# Design review of an antibody Fv against Shewanella FliT

An arginine on a target helix stood out at this site, met by a tryptophan, a tyrosine and an aspartate from one loop of the starting antibody. It belonged to FliT, the Shewanella flagella biosynthesis chaperone for FliD.

Target sequence: MVEVGVNEYINLLDDINSKALLVLDKINSVSAEDELSSSLVQELHELIEKRATLLQALVSDDDFTDREALEHQLILSQRLTVKSKKVLSHRLSLLHSNTAAKRQIKAYQAIESNR

Starting Fv: VH: QVQLPESGPRLVKPSETLSLTCSVSGEPSKNSVSLFTWIRQHPGKGLEWIGNIFESGNTDYSPSLKTRLTISIDTSKNQFYLRLNSATAADTAVYYCARIQYDLRKYPDDVPNKVVWGQGTTVTVSS VL: DIVMTQSPLSLPVTPGEPASISCRSSQSVKDPWYDDGVDWYLQKPGQSPQLLIYLGILRASGVPDRFSGSGSGTYFTLKISRVEAEDVGVYYCMQSVDETSTFGQGTKVEIK

Modelled complex:
Amino acid sequence: MVEVGVNEYINLLDDINSKALLVLDKINSVSAEDELSSSLVQELHELIEKRATLLQALVSDDDFTDREALEHQLILSQRLTVKSKKVLSHRLSLLHSNTAAKRQIKAYQAIESNR
Amino acid sequence: QVQLPESGPRLVKPSETLSLTCSVSGEPSKNSVSLFTWIRQHPGKGLEWIGNIFESGNTDYSPSLKTRLTISIDTSKNQFYLRLNSATAADTAVYYCARIQYDLRKYPDDVPNKVVWGQGTTVTVSS
Amino acid sequence: DIVMTQSPLSLPVTPGEPASISCRSSQSVKDPWYDDGVDWYLQKPGQSPQLLIYLGILRASGVPDRFSGSGSGTYFTLKISRVEAEDVGVYYCMQSVDETSTFGQGTKVEIK
């Protein structure tokens, strides 16, 4: 798709933002041990990756000069990042309560502490 | 660097307009978004938020100051401004400006920002 | 108007030990999409304020990883995992709700 207009990028981003909010709400409402929780986290990851690709394309478009639209996308990016980090933290907490996951938690914590 | 230029008065008479300019150095990038803020600190007290402005000109104002407050920006000069009408002794404070700059290209990994503060300027409102 | 209440107001610390400051808001954000926590600032003696944490959990550039933020709704916490001598000063939380920002009253951190 070589000729994606500015309005089309904005519409695609708005659609993805709405879907990501719905997926985040579903994750928060589903039992943590449910297999649906893992599926929803994967869906969220895919939405975030797609959003990042579209935003990079928009920012790289020399014809796009709408600073107000970029400011709006910044606010949404920050909020999506915060909410996604909270979901990851919550799932890590649940894995920590599972004795079978004890080694994974220690390895994960070592990786996070080295950042 | 964020600096407060000399054009703002350090002594303001009651009922007059308090005006400050914050000059921002550093080249803005097309891949970044900047938020500009004014805060103040009354003598012996904590911080008070005054307002924000984006590069687009969109503003957010403290409700207690909103009726007297104008924040504006001139991106061609890399300056943003504070105007507070009808000054009273209660407006005596140290005024700080800041720029918070966000890099949009790093969103998936981290949303890093770079914050630059002005050194602060003392404004006294007195007869 | 939002009221932000910090606790404690004064925090004597020993270098090398952890420290924690809390901040409570008089109101919470109605829309979960905009529940992004508080910002944390440090004002060292005689200096301009410095941003430490924004959006509740994100560290500002150059801020050491011993600083971390947490919390949601009306209760938020700044933690320092190992206090250093250069961490002294007044810490402020700030919440932005409905395009309005409000600082807490400050927590003075000083070495015992």

All structures, and all verdicts on binding, were computed rather than measured. Binder residues carry H: or L: for the heavy or light chain, and target residues have no prefix. Numbering is sequential along each chain and follows no antibody scheme.

The site was mostly helical. The heavy chain covered R67, the acidic D62, E68 and E71, and the nonpolar V59, L70 and L74. The light chain faced the basic R79, K83 and K85, along with L21, L76, L80 and V82.

## H:S56→D/H:Y107→D

When H:S56→D/H:Y107→D was modeled, the complex was greatly destabilized relative to the starting design, which remained the baseline. H:S56 had rested against E68 and hydrogen-bonded to E71, while H:Y107 lay against S77. The variant could not be placed reliably. An aspartate beside these glutamates probably met repulsion, although losing the tyrosine ring may also have mattered.

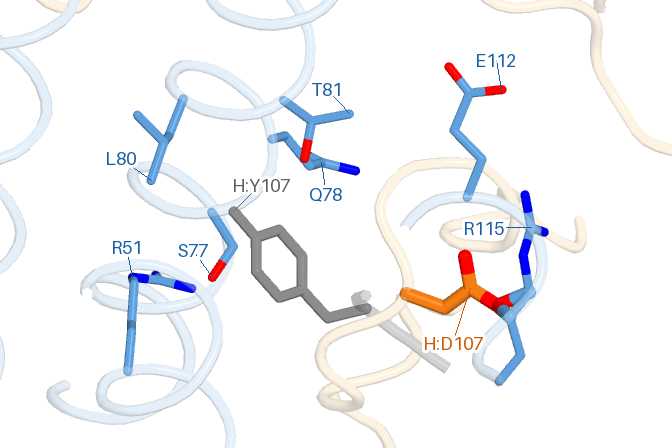
H:Y107→D, with the old side chain in gray, the new in orange, and target residues including S77, Q78 and T81 in blue. These views use one predicted model apiece and draw its polar contacts as dashes; some don't hold up in repeat predictions, and the text doesn't count them.

## L:P32→I/L:I57→H

The L:P32→I/L:I57→H variant was predicted to perform worse than the baseline and was dropped. L:P32 had made a backbone hydrogen bond with K83, and L:I57 had leaned on K85. No dependable pose emerged, so neither a loosened CDR-L1 nor poorer packing by histidine could be confirmed as the cause.

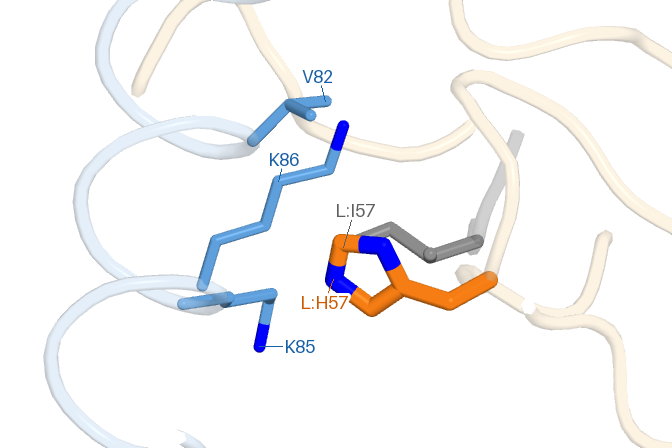
L:I57→H near V82, K85 and K86, with the variant laid onto the earlier pose.

## H:N58→R/L:D35→V

Predicted affinity for H:N58→R/L:D35→V improved, and this variant became the baseline. L:D35 had only grazed K86, whereas valine settled against R79, V82 and K83. Arginine and lysine have long hydrocarbon stems, which may explain why a small nonpolar group suited this basic patch.

H:R58 gave up the asparagine's hydrogen bond to E68 and found no lasting partner. Elsewhere, L:W33 traded K83 for N17, L:D36 gained a backbone hydrogen bond with K86, and H:N31 and H:R105 lost their contacts with V59 and Q56, respectively. Neither substitution was tested alone, so the gain belonged to the pair.

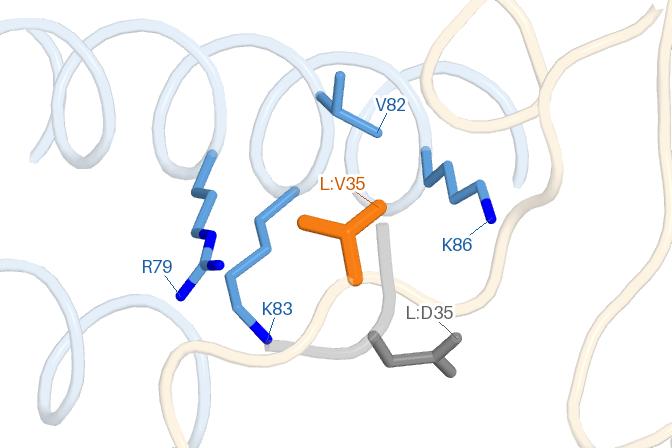
L:D35→V beside R79, V82, K83 and K86.

## H:G57→E/H:P108→T

Our model estimated that H:G57→E/H:P108→T diminished binding, so the baseline stood. H:P108 had nestled against I48 and A52, contacts that threonine did not keep. Neither glycine nor glutamate at H:57 engaged the target steadily. A new backbone hydrogen bond between H:Y107 and T81 and a salt bridge between H:D109 and K85 did not compensate. Lost packing was one plausible cost, and altered loop shape another, since glycine and proline both have unusual backbone preferences.

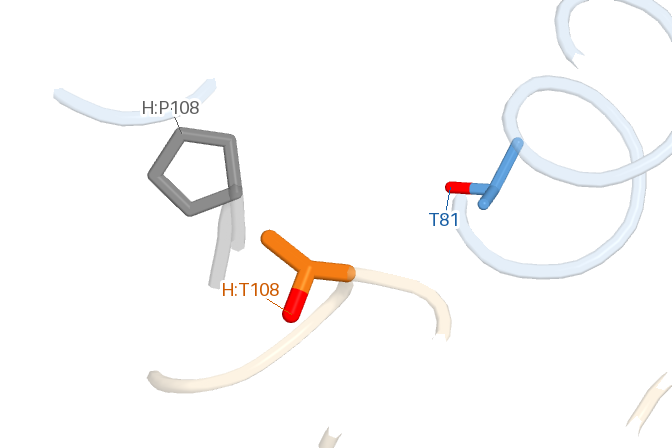
H:P108→T near T81, with the old binder laid onto the new pose.

## H:Y102→R

When H:Y102→R was modeled, the complex was stabilized, and the substitution joined the baseline. Tyrosine had lain against L74 and Q78. Arginine kept that packing, extended it to I75 and hydrogen-bonded to Q78, so its flexible stem and polar tip apparently suited this mixed surface.

CDR-H2 also adjusted around E71. H:R58 formed a salt bridge with it, H:E55 no longer held a like charge nearby, and H:S56 lost its hydrogen bonds to it. H:S29 also gained a backbone hydrogen bond with R67, so part of the benefit may have been indirect.

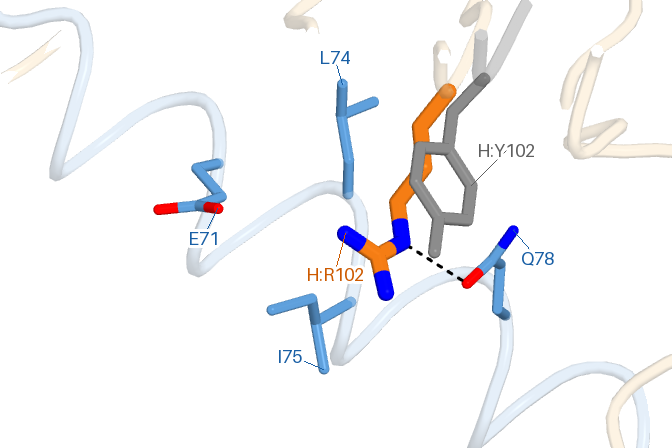
H:Y102→R among E71, L74, I75 and Q78.

## H:N113→P/L:W33→Y

Against FliT, the H:N113→P/L:W33→Y variant was predicted to perform far worse than the baseline and was discarded. H:N113 had hydrogen-bonded to Q78. Proline, which has no hydrogen-bond donor, made no stable contact, and H:R102 also stopped packing against Q78. L:W33 had spanned N17, L21, L76, R79 and L80, of which the smaller tyrosine retained only L21 and L76. The H:R58 salt bridge disappeared too. Either substitution could have contributed.

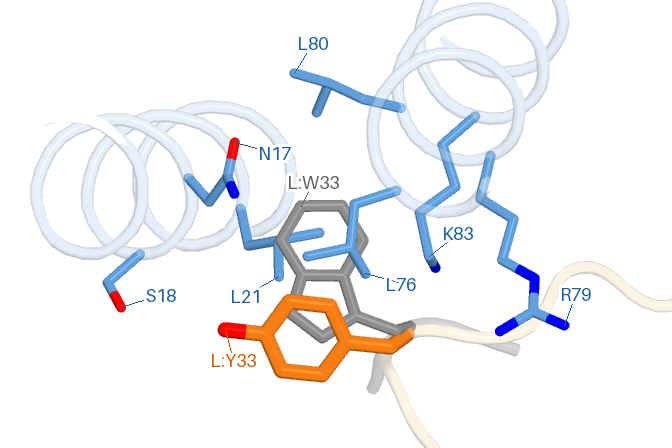
L:W33→Y with N17, L21, L76, R79 and L80.

## H:K30→R/H:N113→P

Computed affinity for H:K30→R/H:N113→P was severely compromised, and the baseline was kept. H:R30 exchanged the lysine's salt bridge with D62 for hydrogen bonds to the backbone of V59 and D61, plus a backbone hydrogen bond with R67, while H:V33 left L70. Once again the bond from H:113 to Q78 vanished, along with H:R102 packing against Q78 and the H:R58 salt bridge. These repeated losses cast suspicion on the proline.

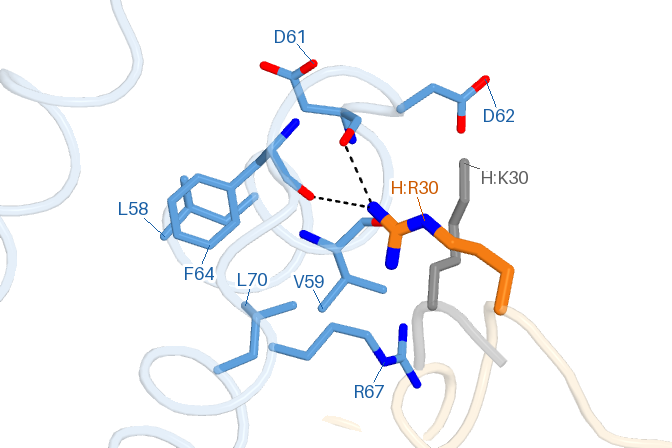
H:K30→R near V59, D61, D62 and R67.

## H:F54→H

Our model estimated that H:F54→H left binding about the same, and it was not adopted. Histidine preserved the ring contact with E71 and added a hydrogen bond to it. The pose shifted, however: H:L104 gained R67 and L70, while H:V33 lost L70 and H:K30 lost its salt bridge with D62. Gains and losses may have cancelled.

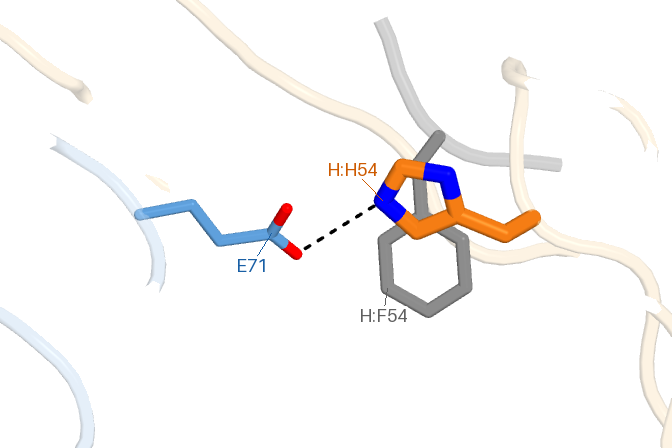
H:F54→H beside E71.

## H:S29→R/L:P32→F

When H:S29→R/L:P32→F was modeled, the stability of the complex was essentially unaffected, and the baseline stayed. The original residues had made backbone hydrogen bonds with R67 and K83, respectively. H:R29 merely brushed R67, and L:F32 had no persistent partner. L:D31 gained a salt bridge with R79, but H:R102 and L:K30 came near the like charges of R79 and K86. The extra bulk seemed to offer no net benefit.

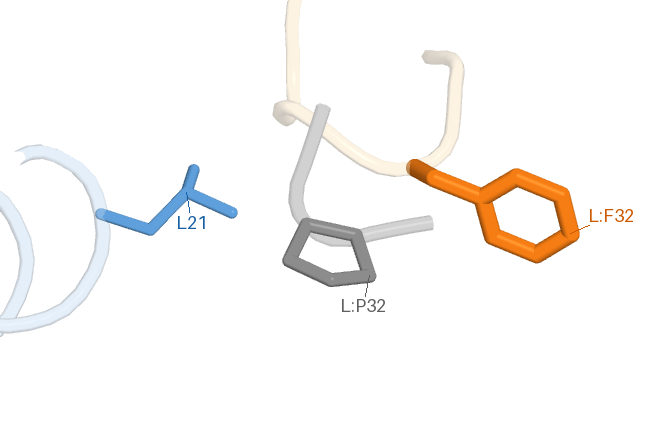
L:P32→F with L21.

## H:K30→R

On its own, H:K30→R was predicted to perform on par with the baseline, so lysine remained. Arginine kept the D62 salt bridge and added hydrogen bonds to the backbone of V59 and S60, without evident reward. This neutral result suggested that the earlier H:K30→R/H:N113→P variant had suffered mainly from its proline.

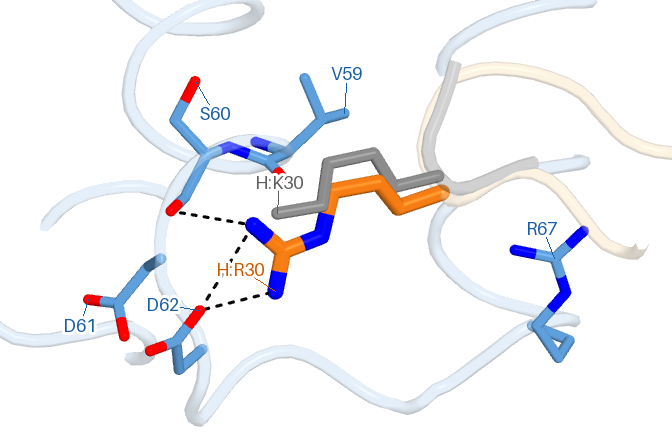
H:K30→R alongside V59, S60 and D62.

## H:S29→N/L:Y54→F

Expected affinity for H:S29→N/L:Y54→F was about unaltered, and neither substitution was carried forward. H:N29 kept the backbone hydrogen bond with R67. In the framework, L:Y54 had scarcely reached Q78, whereas phenylalanine packed against it, and H:D109 also met A52. These added contacts brought no clear advantage.

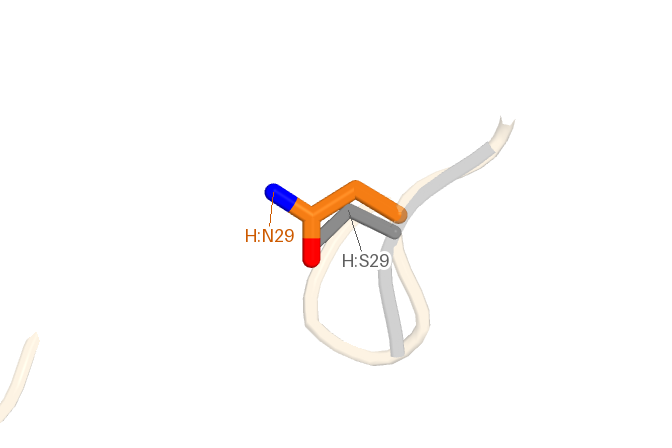
H:S29→N, with no target residue close enough to be drawn.

## L:W33→Y

Our model estimated that L:W33→Y alone diminished binding, so tryptophan stayed. Tyrosine again held L21 and L76 but let go of N17, R79 and L80, and new packing between L:Y34 and R79 did not make up the difference. The larger indole ring was probably needed to cover this leucine-rich patch. The decline was milder than with H:N113→P included, consistent with a separate cost for the proline.

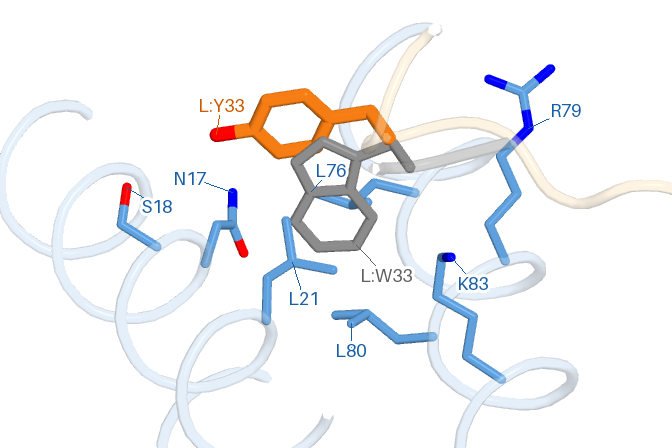
L:W33→Y amid N17, L21, L76, R79 and L80.

## H:Y107→W

When H:Y107→W was modeled, the complex was greatly destabilized, and the variant was set aside. In the baseline, tyrosine touched A52, whereas tryptophan reached I48, L80 and T81. Meanwhile H:R102 lost its I75 packing and Q78 hydrogen bond, and H:R58 lost its salt bridge, although H:S56 regained hydrogen bonds to E71. Accommodating the bigger ring seemed to disturb more valuable interactions elsewhere.

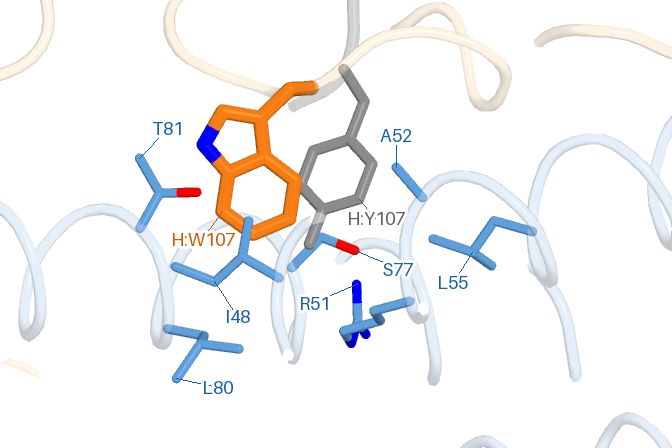
H:Y107→W with I48, A52, L80 and T81.

## H:D109→F

The H:D109→F variant was predicted to perform about as well as the baseline and was not retained. Aspartate had made no consistent contact, while phenylalanine lay against A52 and L55. The contacts did not explain why this added nonpolar packing brought no gain.

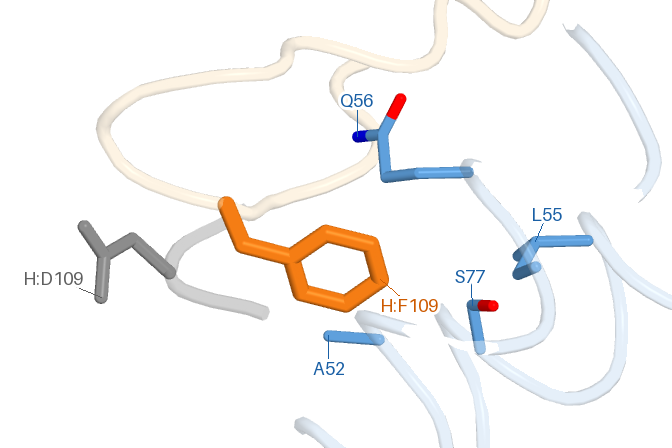
H:D109→F near A52 and L55, with the old binder laid onto the new pose.

## The final design

The best design was H:N58→R/H:Y102→R/L:D35→V. It was predicted to bind far better than the starting Fv, and its interface was modeled with confidence.

Final sequence: VH: QVQLPESGPRLVKPSETLSLTCSVSGEPSKNSVSLFTWIRQHPGKGLEWIGNIFESGRTDYSPSLKTRLTISIDTSKNQFYLRLNSATAADTAVYYCARIQRDLRKYPDDVPNKVVWGQGTTVTVSS VL: DIVMTQSPLSLPVTPGEPASISCRSSQSVKDPWYVDGVDWYLQKPGQSPQLLIYLGILRASGVPDRFSGSGSGTYFTLKISRVEAEDVGVYYCMQSVDETSTFGQGTKVEIK

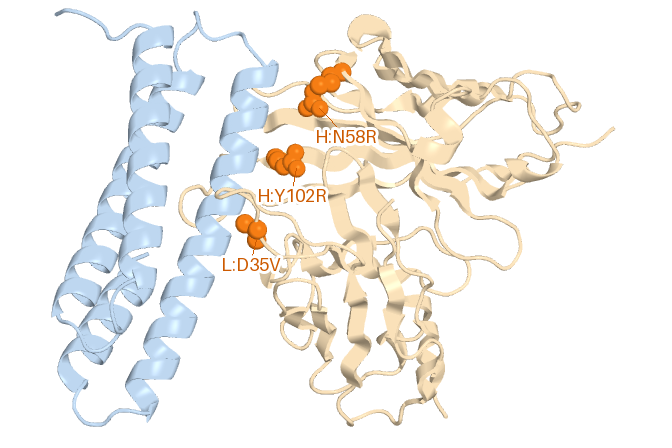
The final complex, with the target in pale blue, the binder in pale orange and the side chains that differ from the start as orange spheres.

## What FliT wanted from a binder

The predictions favored a binder that followed the helix from R67 to K86, with its packing and hydrogen bonds around Q78 intact. There, arginine at H:102 surpassed tyrosine, and asparagine at H:113 supplied a further polar contact. In the light chain they favored a broad aromatic ring at L:33 over L21, L76 and L80. They also favored a small nonpolar residue at L:35 together with arginine at H:58, which ultimately paired with E71. Aliphatic side chains at H:104, H:111, L:55, L:57 and L:58 added packing around L74 and V82, although none was tested individually.

Changes at H:29, H:30, H:54, H:109 and L:54 could be tolerated but earned nothing, even when they added contacts. The predictions disfavored a smaller ring at L:33 and tryptophan at H:107. On the less direct evidence of paired substitutions, they also argued against proline at H:113, acids at H:56 or H:57 near the acidic end of the site, aspartate at H:107, threonine at H:108, and L:P32→I combined with L:I57→H.